Biochemist: Which surface does this nanobody cover on its target, a GIY-YIG nuclease family protein from Bacteroidales? Each chain is numbered sequentially, without antibody numbering.

The target sequence: MRKTAREIIFDVESHLACSKKKHYSDFYIGITNDVDRRLFGEHNVDKNHAWWIYRTAVDKATAQVVEEHFLSKGMKGETGGGTDDTIYVYCYEVTNTTKE

The starting nanobody: EVQLVESGGGVVQPGGSLRLSCAASGFTLSRSLTYWYRQAAGIERELIASIAFNGKTLYVDSVKGRFTISRDNSENTMYLQMNSLRAEDTGLYYCAKPKNSNPYENADDDEYAYWGQGTLVTVSS

The two are predicted to dock like this:
Amino acid sequence: MRKTAREIIFDVESHLACSKKKHYSDFYIGITNDVDRRLFGEHNVDKNHAWWIYRTAVDKATAQVVEEHFLSKGMKGETGGGTDDTIYVYCYEVTNTTKE
Amino acid sequence: EVQLVESGGGVVQPGGSLRLSCAASGFTLSRSLTYWYRQAAGIERELIASIAFNGKTLYVDSVKGRFTISRDNSENTMYLQMNSLRAEDTGLYYCAKPKNSNPYENADDDEYAYWGQGTLVTVSS
């Protein structure tokens, strides 16, 4: 189900506590219209063995609010781009095998 | 087999207290992220609180300061202590666990979580 920025921020913060990493800069935040392509493909995040989370936002603006929130906290990531269907917010733990 | 069983619901006056239990089997609570959700009639389930395997807790603003998660790892049971109950706290309360079982407890959309049957809390004057 599509979620508000508050709900997604809560879910991501809850999930961060499951990582052994301590700092926001150990994580990457982004938005996409295609999780399989972007998160598991282009970023090379191992779906079965890596730390990650994604959530579906109510719209692109909501996804952008969440992205900006975590960027301001110190997560890695880039801004801009995308189309109106860029409603998936994702976060992953940066490792020696991931590609930012 | 993963199972979650909620109990402890009941009828209580405004301002009162209840303690809910979530008995877990098929997984170890101290190695998993777990949630409390609630659902009022005619409304979608609302995430209200979480506890991570390291003991860190988070709460939504509407329950913060009134509700407290705890767990007893020897009994593999999570609790929700609810104080200063209000009429708007009335609903069916669920505990839940992300379906992902890898060592990092990854989660996709929470619609793929394991759920209990729920326990009813009624706050009425």
């Amino acid at each position: 189900m599509r979620k508000t920025a508050r709900e997604i921020i809560f879910d991501v913060e809850s999930h961060l506590a499951c990582s052994k990493k301590k700092h926001y800069s150990d994580f990457y935040i982004g938005i996409t219209n295609d999780v399989d392509r972007r998160l598991f493909g282009e970023h090379n995040v191992d779906k079965n063995h890596a730390w990650w989370i994604y959530r579906t936002a109510v719209d692109k603006a909501t996804a952008q609010v969440v992205e900006e929130h975590f960027l301001s906290k110190g997560m890695k990531g880039e801004t801009g781009g995308g189309t109106d269907d860029t409603i998936y917010v994702y976060c992953y733990e940066v490792t020696n095998t991931t590609k930012e | 087999e993963v199972q979650l069983v909620e109990s402890g619901g009941g009828v209580v006056q405004p301002g009162g207290s209840l303690r809910l239990s979530c008995a877990a089997s098929g997984f170890t609570l101290s190695r998993s992220l777990t949630y409390w959700y609630r659902q009022a009639a005619g409304i979608e389930r609302e995430l209200i609180a979480s506890i991570a395997f390291n003991g860190k807790t988070l709460y939504v603003d509407s329950v913060k300061g009134r509700f407290t998660i705890s767990r007893d790892n020897s009994e593999n049971t999570m609790y929700l202590q609810m104080n200063s109950l209000r009429a708007e706290d009335t609903g069916l309360y669920y505990c839940a666990k992300p379906k992902n079982s890898n060592p990092y407890e990854n989660a996709d959309d929470d619609e793929y979580a394991y759920w209990g049957q729920g326990t009813l809390v009624t706050v009425s004057s």

Structural biologist: It covers a helix and a neighbouring strand. Binder L47, L58 and V60 gather around target F10 on the helix, while binder S50 hydrogen-bonds to target S14, and CDR1 and CDR2 reach target C18. CDR3 lies against the target strand's aromatic W51, W52 and Y54. All structures and binding effects here are computed, not measured.

Biochemist: What happens with N54P+E105T, in CDR2 and CDR3?

Structural biologist: That variant is a better predicted binder and becomes the baseline. Binder 54 trades a hydrogen bond to the backbone of target A17 for contact with C18. Binder E105 only grazes target H15, whereas T105 rests on target W52. Binder Y104 and N106 also gain backbone pairing with W52. Threonine favors extended backbones and may encourage this pairing, but neither edit is isolated.

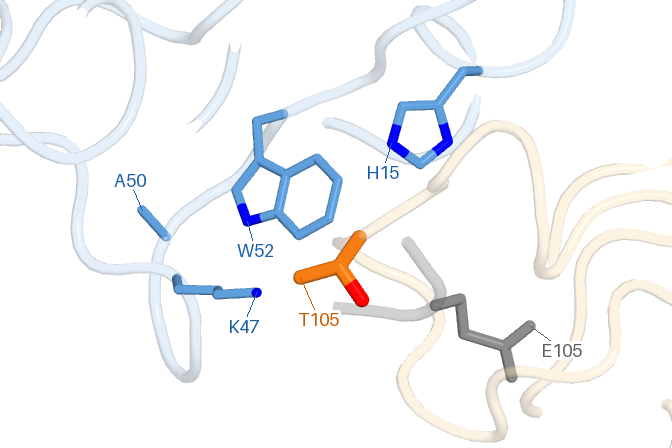
E105T, with the old side chain in gray, the new in orange, and target H15, K47, A50 and W52 in blue. Each close-up shows one of several predicted models, with close polar atoms joined by dashes; only those that persist from model to model count as bonds in the text.

Biochemist: How about P54L+L58F in CDR2, with Y112F in CDR3?

Structural biologist: It is a far poorer predicted binder. In the baseline, binder P54 touches target C18, binder L58 covers target F10, E13 and S14, and binder Y112 hydrogen-bonds to target D11. The variant cannot be placed reliably on the target, so no new contacts explain the drop.

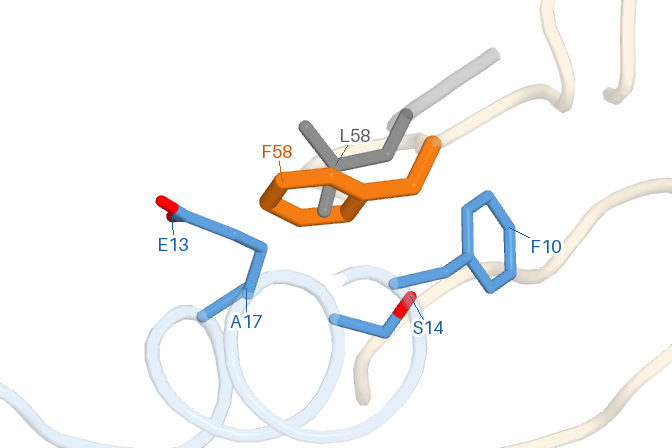
L58F beside target F10, E13, S14 and A17.

Biochemist: And A107S+Y112R, both in CDR3?

Structural biologist: Predicted binding is about the same, so the baseline stays. Where A107 leans on target W52 and Y54, S107 pairs with their backbones, touches H15 and I53, and hydrogen-bonds to R55. Binder R112 loses the tyrosine's bond to target D11, so gains and losses may cancel.

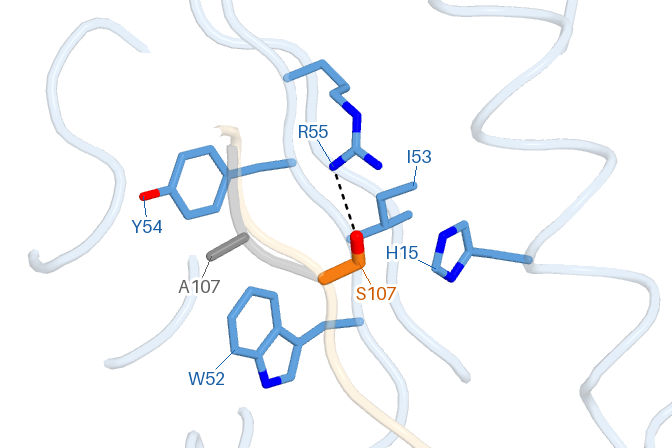
A107S with target H15 and W52 through R55.

Biochemist: What does L58Y+Y104M+A107W do?

Structural biologist: It gives a poorer predicted binder. Binder Y58 keeps leucine's helix contacts. In CDR3, however, M104 barely reaches target W51 and loses the tyrosine's backbone bonds to H15 and W52. Binder W107 leaves target W52 and Y54, making only a backbone bond to R55. A looser fit along the strand is a plausible cause.

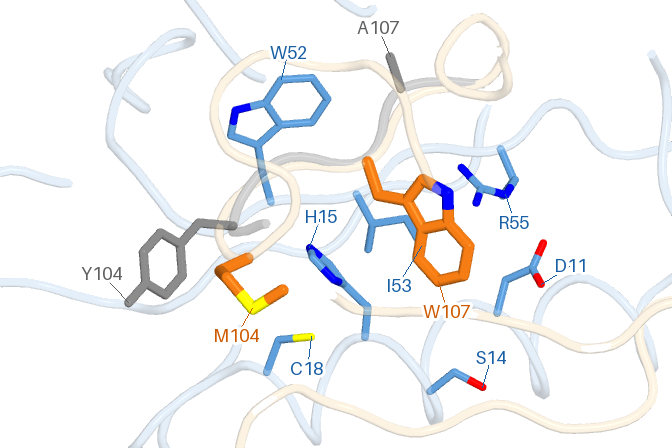
A107W and Y104M among target H15, C18, W52, I53 and R55.

Biochemist: Suppose the edits are Y35M+N106D, in CDR1 and CDR3?

Structural biologist: The result is a poorer predicted binder. Binder 35 loses only glancing contact with target S14 and R55. N106, though, sits against target H15 and I53, pairs with the W52 and Y54 backbones, and bonds to R55; D106 holds none of this. Burying a carboxylate there may be costly, although Y35M could contribute.

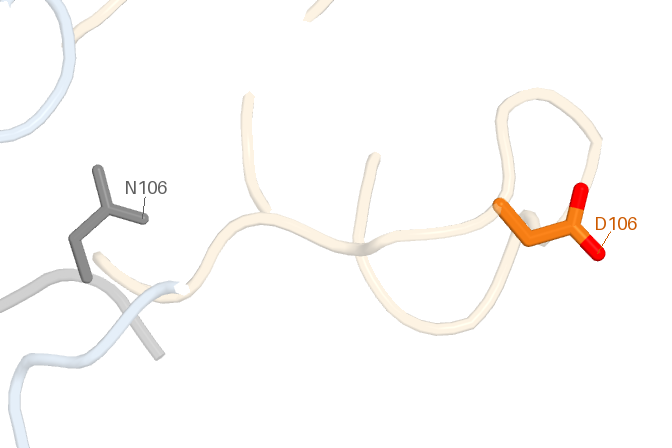
N106D, with no target residue near enough to draw.

Biochemist: How does L58Y+N106F fare?

Structural biologist: This one is also a poorer predicted binder. Binder F106 preserves the backbone pairing but replaces the side-chain hydrogen bond to target R55 with packing. Binder Y58 loses target S14. Either could matter, and L58Y also appears in an earlier poorer variant.

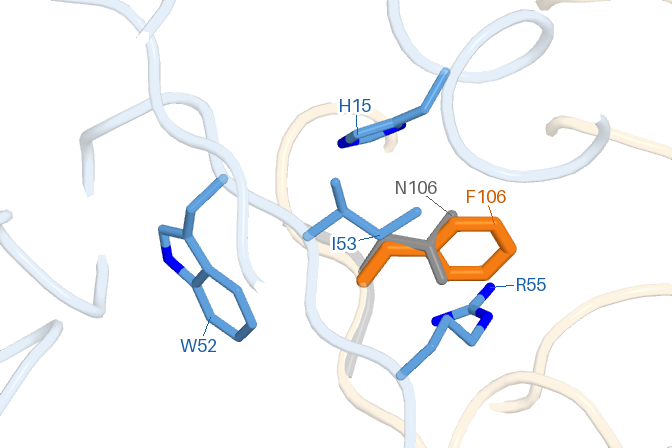
N106F alongside target H15, W52, I53 and R55.

Biochemist: What about neighbouring glutamines, T105Q+N106Q?

Structural biologist: They make a comparable predicted binder and are not carried forward. Binder Q105 stays on target W52 and adds a bond to the A50 backbone. Q106, still an amide, reproduces asparagine's contacts. Meanwhile CDR2 loses its hold on target C18, possibly offsetting the gain.

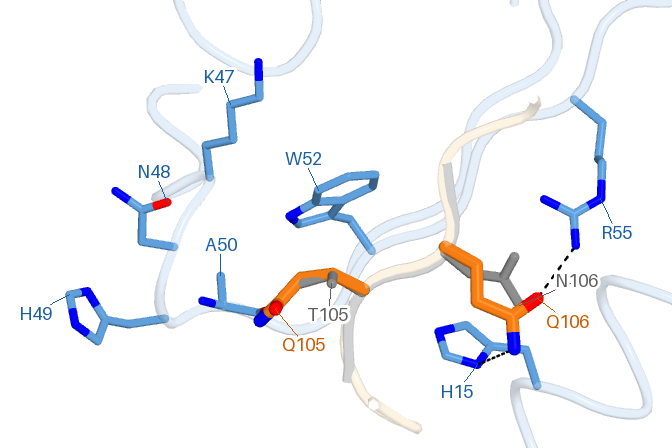
N106Q and T105Q with target H15, A50, W52 and R55.

Biochemist: And F53V+Y104R, in CDR2 and CDR3?

Structural biologist: It is neither a better nor a poorer predicted binder. Binder V53 still touches target C18. R104 gives up target H15, W51 and W52 and merely brushes H49. New hydrogen bonds from binder Y35 to target D11 and H15 may compensate. The baseline stands.

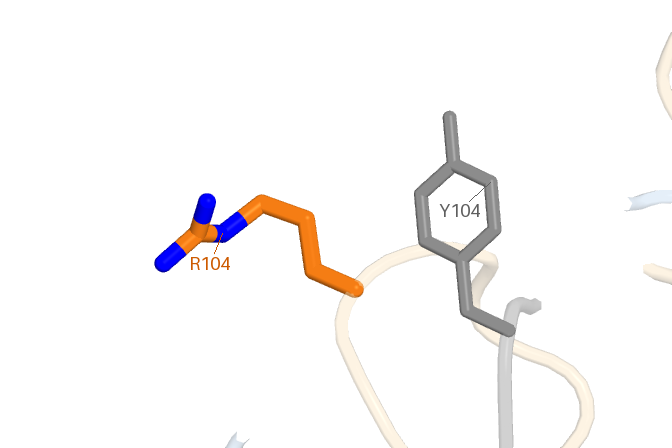
Y104R, with no target residue within drawing range.

Biochemist: What comes of N106R+E111N, within CDR3?

Structural biologist: A similar predicted binder, leaving the baseline unchanged. Binder R106 keeps target H15 but loses the strand, and position 111 goes from no steady contact to skimming target M1 and K3. Binder L33 and Y35 gain helix contacts, which may again make up the difference.

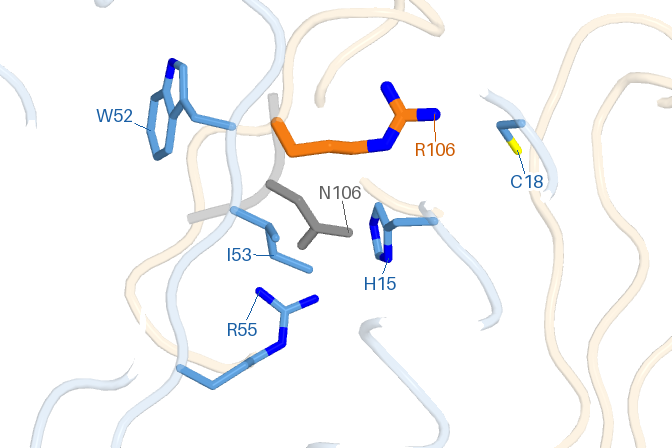
N106R near target H15, C18, W52, I53 and R55.

Biochemist: How does N106V+Y112Q compare?

Structural biologist: As a predicted binder it is roughly level, and it is not kept. Binder V106 retains only target H15, and Q112 drops the bond to target D11. Binder Y35 picks up D11 and L33 gains H15, suggesting the same exchange of strand contacts for helix contacts.

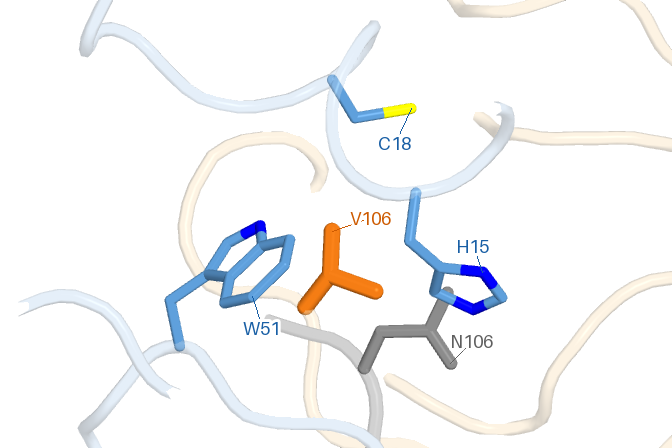
N106V with target H15, C18 and W51.

Biochemist: What about S101D+N106Q+Y112R, all in CDR3?

Structural biologist: Together they give a better predicted binder, the new baseline. Binder Q106 keeps the strand pairing and adds a hydrogen bond to target H15, perhaps through its longer reach. R112 turns the hydrogen bond with target D11 into a salt bridge, though near the positive K3. Binder 101 has no steady contact before or after. N106Q and Y112R each appear earlier without an overall gain, so the credit belongs to the combination.

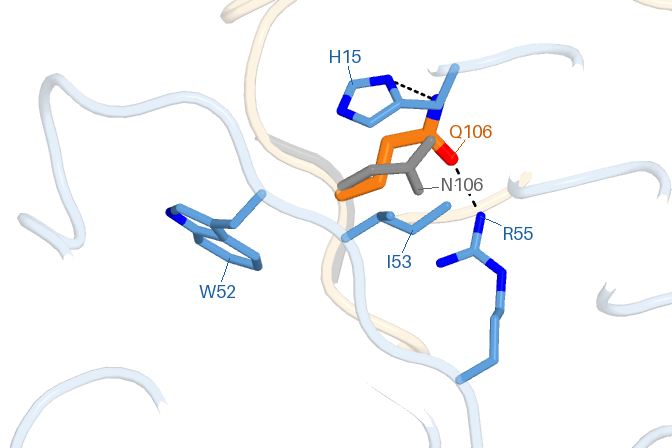
N106Q beside target H15, W52, I53 and R55.

Biochemist: And S32Q+A107S, in CDR1 and CDR3?

Structural biologist: This is a better predicted binder, and both edits join the baseline. The contacts do not explain why. Binder 32 has no lasting target contact either way, and S107, like the alanine it replaces, lies against target W52 and Y54 with a backbone bond to R55.

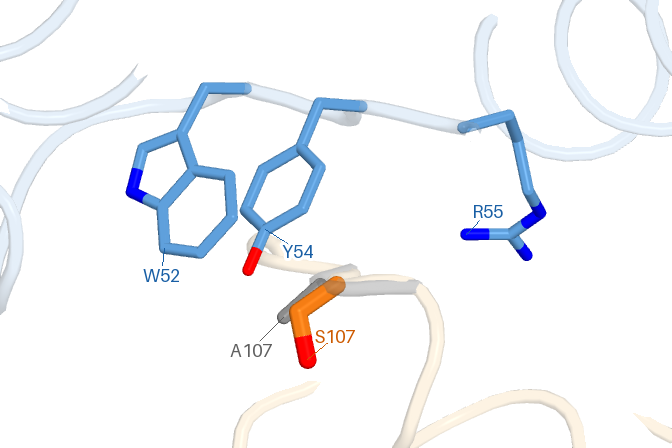
A107S next to target W52, Y54 and R55.

Biochemist: What do tryptophans in CDR3 do, as in Y104W+D108W?

Structural biologist: They make a much poorer predicted binder. The nanobody shifts, and W104 leaves target H15, W51 and W52 for K20. Binder D108 hydrogen-bonds to target T56, whereas W108 loses that link and settles against H15, I53 and R55. Binder T105 and Q106 also lose contacts with target W52. The large rings probably do not fit the loop's previous arrangement.

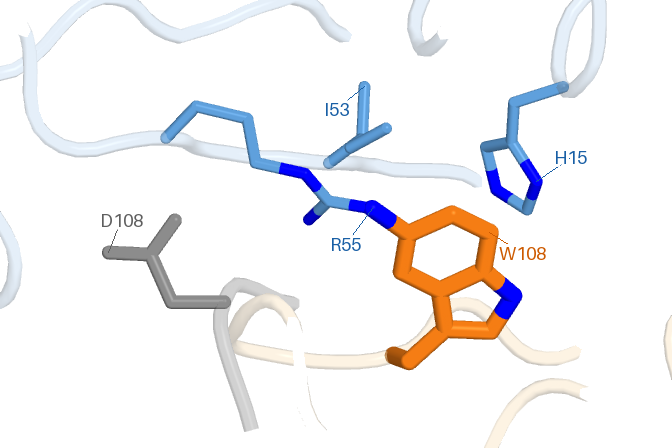
D108W with target H15, I53 and R55.

Biochemist: How about T105N+S107G?

Structural biologist: That variant is a far poorer predicted binder. Binder N105 stays on target W52 and even adds bonds to the K47 and A50 backbones. G107 keeps its backbone bond to target R55 but has no side chain to lay against W52 and Y54. Lost packing and a more flexible loop may outweigh the added bonds.

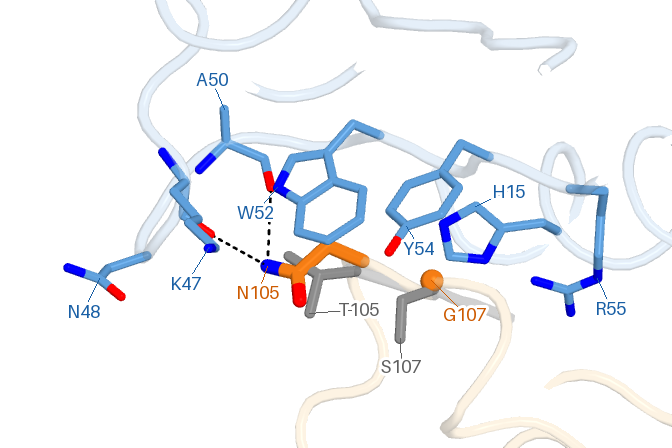
T105N and S107G among target K47, A50, W52, Y54 and R55.

Biochemist: What follows from S50Q+S107T+R112F, spanning CDR2 and CDR3?

Structural biologist: A much poorer predicted binder. Binder T107 keeps serine's contacts. R112 has no steady partner in this baseline, despite its earlier salt bridge, and neither does F112. Binder Q50 now bonds to the backbone of target S14, while binder L33, F53 and L58 each lose some helix contact. The longer glutamine may crowd that patch, though it is not tested alone.

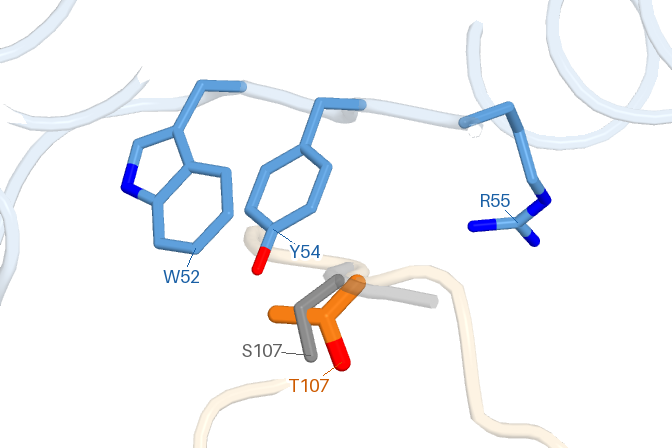
S107T beside target W52, Y54 and R55.

Biochemist: And N102E+R112Y, in CDR3?

Structural biologist: As a predicted binder, it is far poorer. Binder Y112 regains target D11, but E102 loses asparagine's bond to the backbone of target N48, and binder Y104 loses its backbone bonds to target H15 and W52. Glutamate lacks the amide's hydrogen-bond donor, which may unseat this stretch.

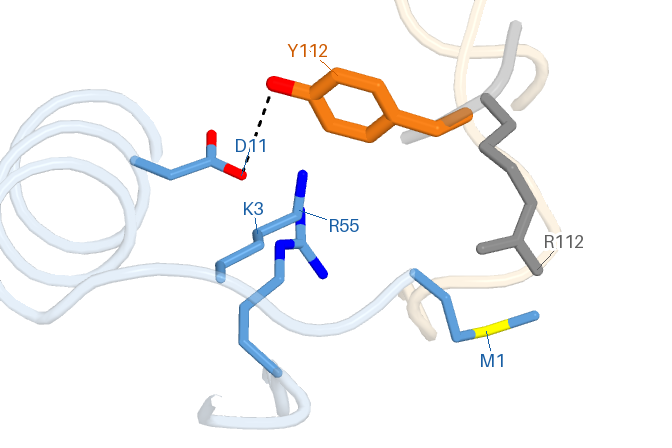
R112Y with target M1, K3, D11 and R55.

Biochemist: What does Y104D+T105R+R112Y give?

Structural biologist: It is a much poorer predicted binder. Binder D104 retains tyrosine's contacts, R105 extends from target W52 to N48 and H49, and position 112 remains unengaged. Binder Q106 loses its bond to target R55, and the salt bridge to target K3 passes from binder E111 to D110. Charges beside the target's tryptophans may be unfavorable, but the contacts hardly explain so large a drop.

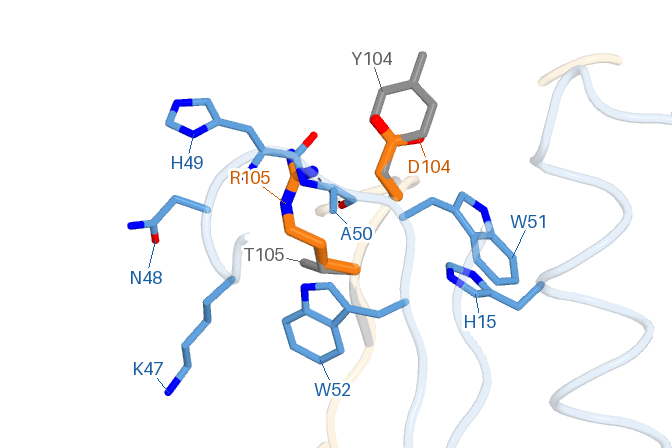
T105R and Y104D near target H15, N48, H49, W51 and W52.

Biochemist: Which design is best overall?

Structural biologist: The one carrying S32Q+N54P+S101D+E105T+N106Q+A107S+Y112R. It is a far better predicted binder than the start, with moderate confidence in its modelled interface.

Its sequence: EVQLVESGGGVVQPGGSLRLSCAASGFTLSRQLTYWYRQAAGIERELIASIAFPGKTLYVDSVKGRFTISRDNSENTMYLQMNSLRAEDTGLYYCAKPKNDNPYTQSDDDERAYWGQGTLVTVSS

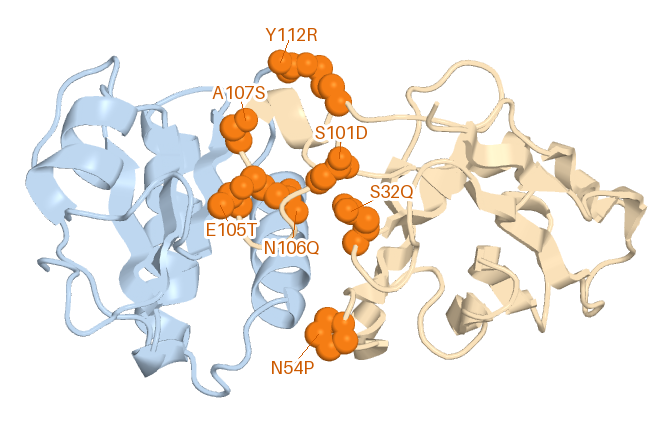
The whole final complex, with the target pale blue, the binder pale orange and side chains that differ from the start as orange spheres.

Biochemist: So what does this target want from a binder?

Structural biologist: The predictions favor holding helix and strand together. On the helix, that means hydrophobic binder side chains at 47, 58 and 60 around target F10, others at 33 and 53 against target C18, and a small hydrogen-bonding serine at binder 50 facing target S14.

Along the strand, they favor a CDR3 that pairs its backbone with target W52 and Y54. The best arrangement has a binder amide at 102 reaching target N48, tyrosine at 104 on target W51, and threonine at 105 on target W52. Binder Q106 offers a neutral amide between target H15 and R55, S107 a small side chain against the target's rings, and D108 a hydrogen-bond acceptor for target T56. Variants at binder 104 and 106 can lose strand contacts and stay level when helix contacts grow, but none of those improves.

Because the edits come in groups, the warnings are tentative. The predictions lean against aromatics at binder 58, a longer side chain at 50, acids at 102, 104 or 106, glycine at 107, and tryptophan at 104, 107 or 108. They favor adding polar contacts while the existing packing and backbone pairing stay largely in place.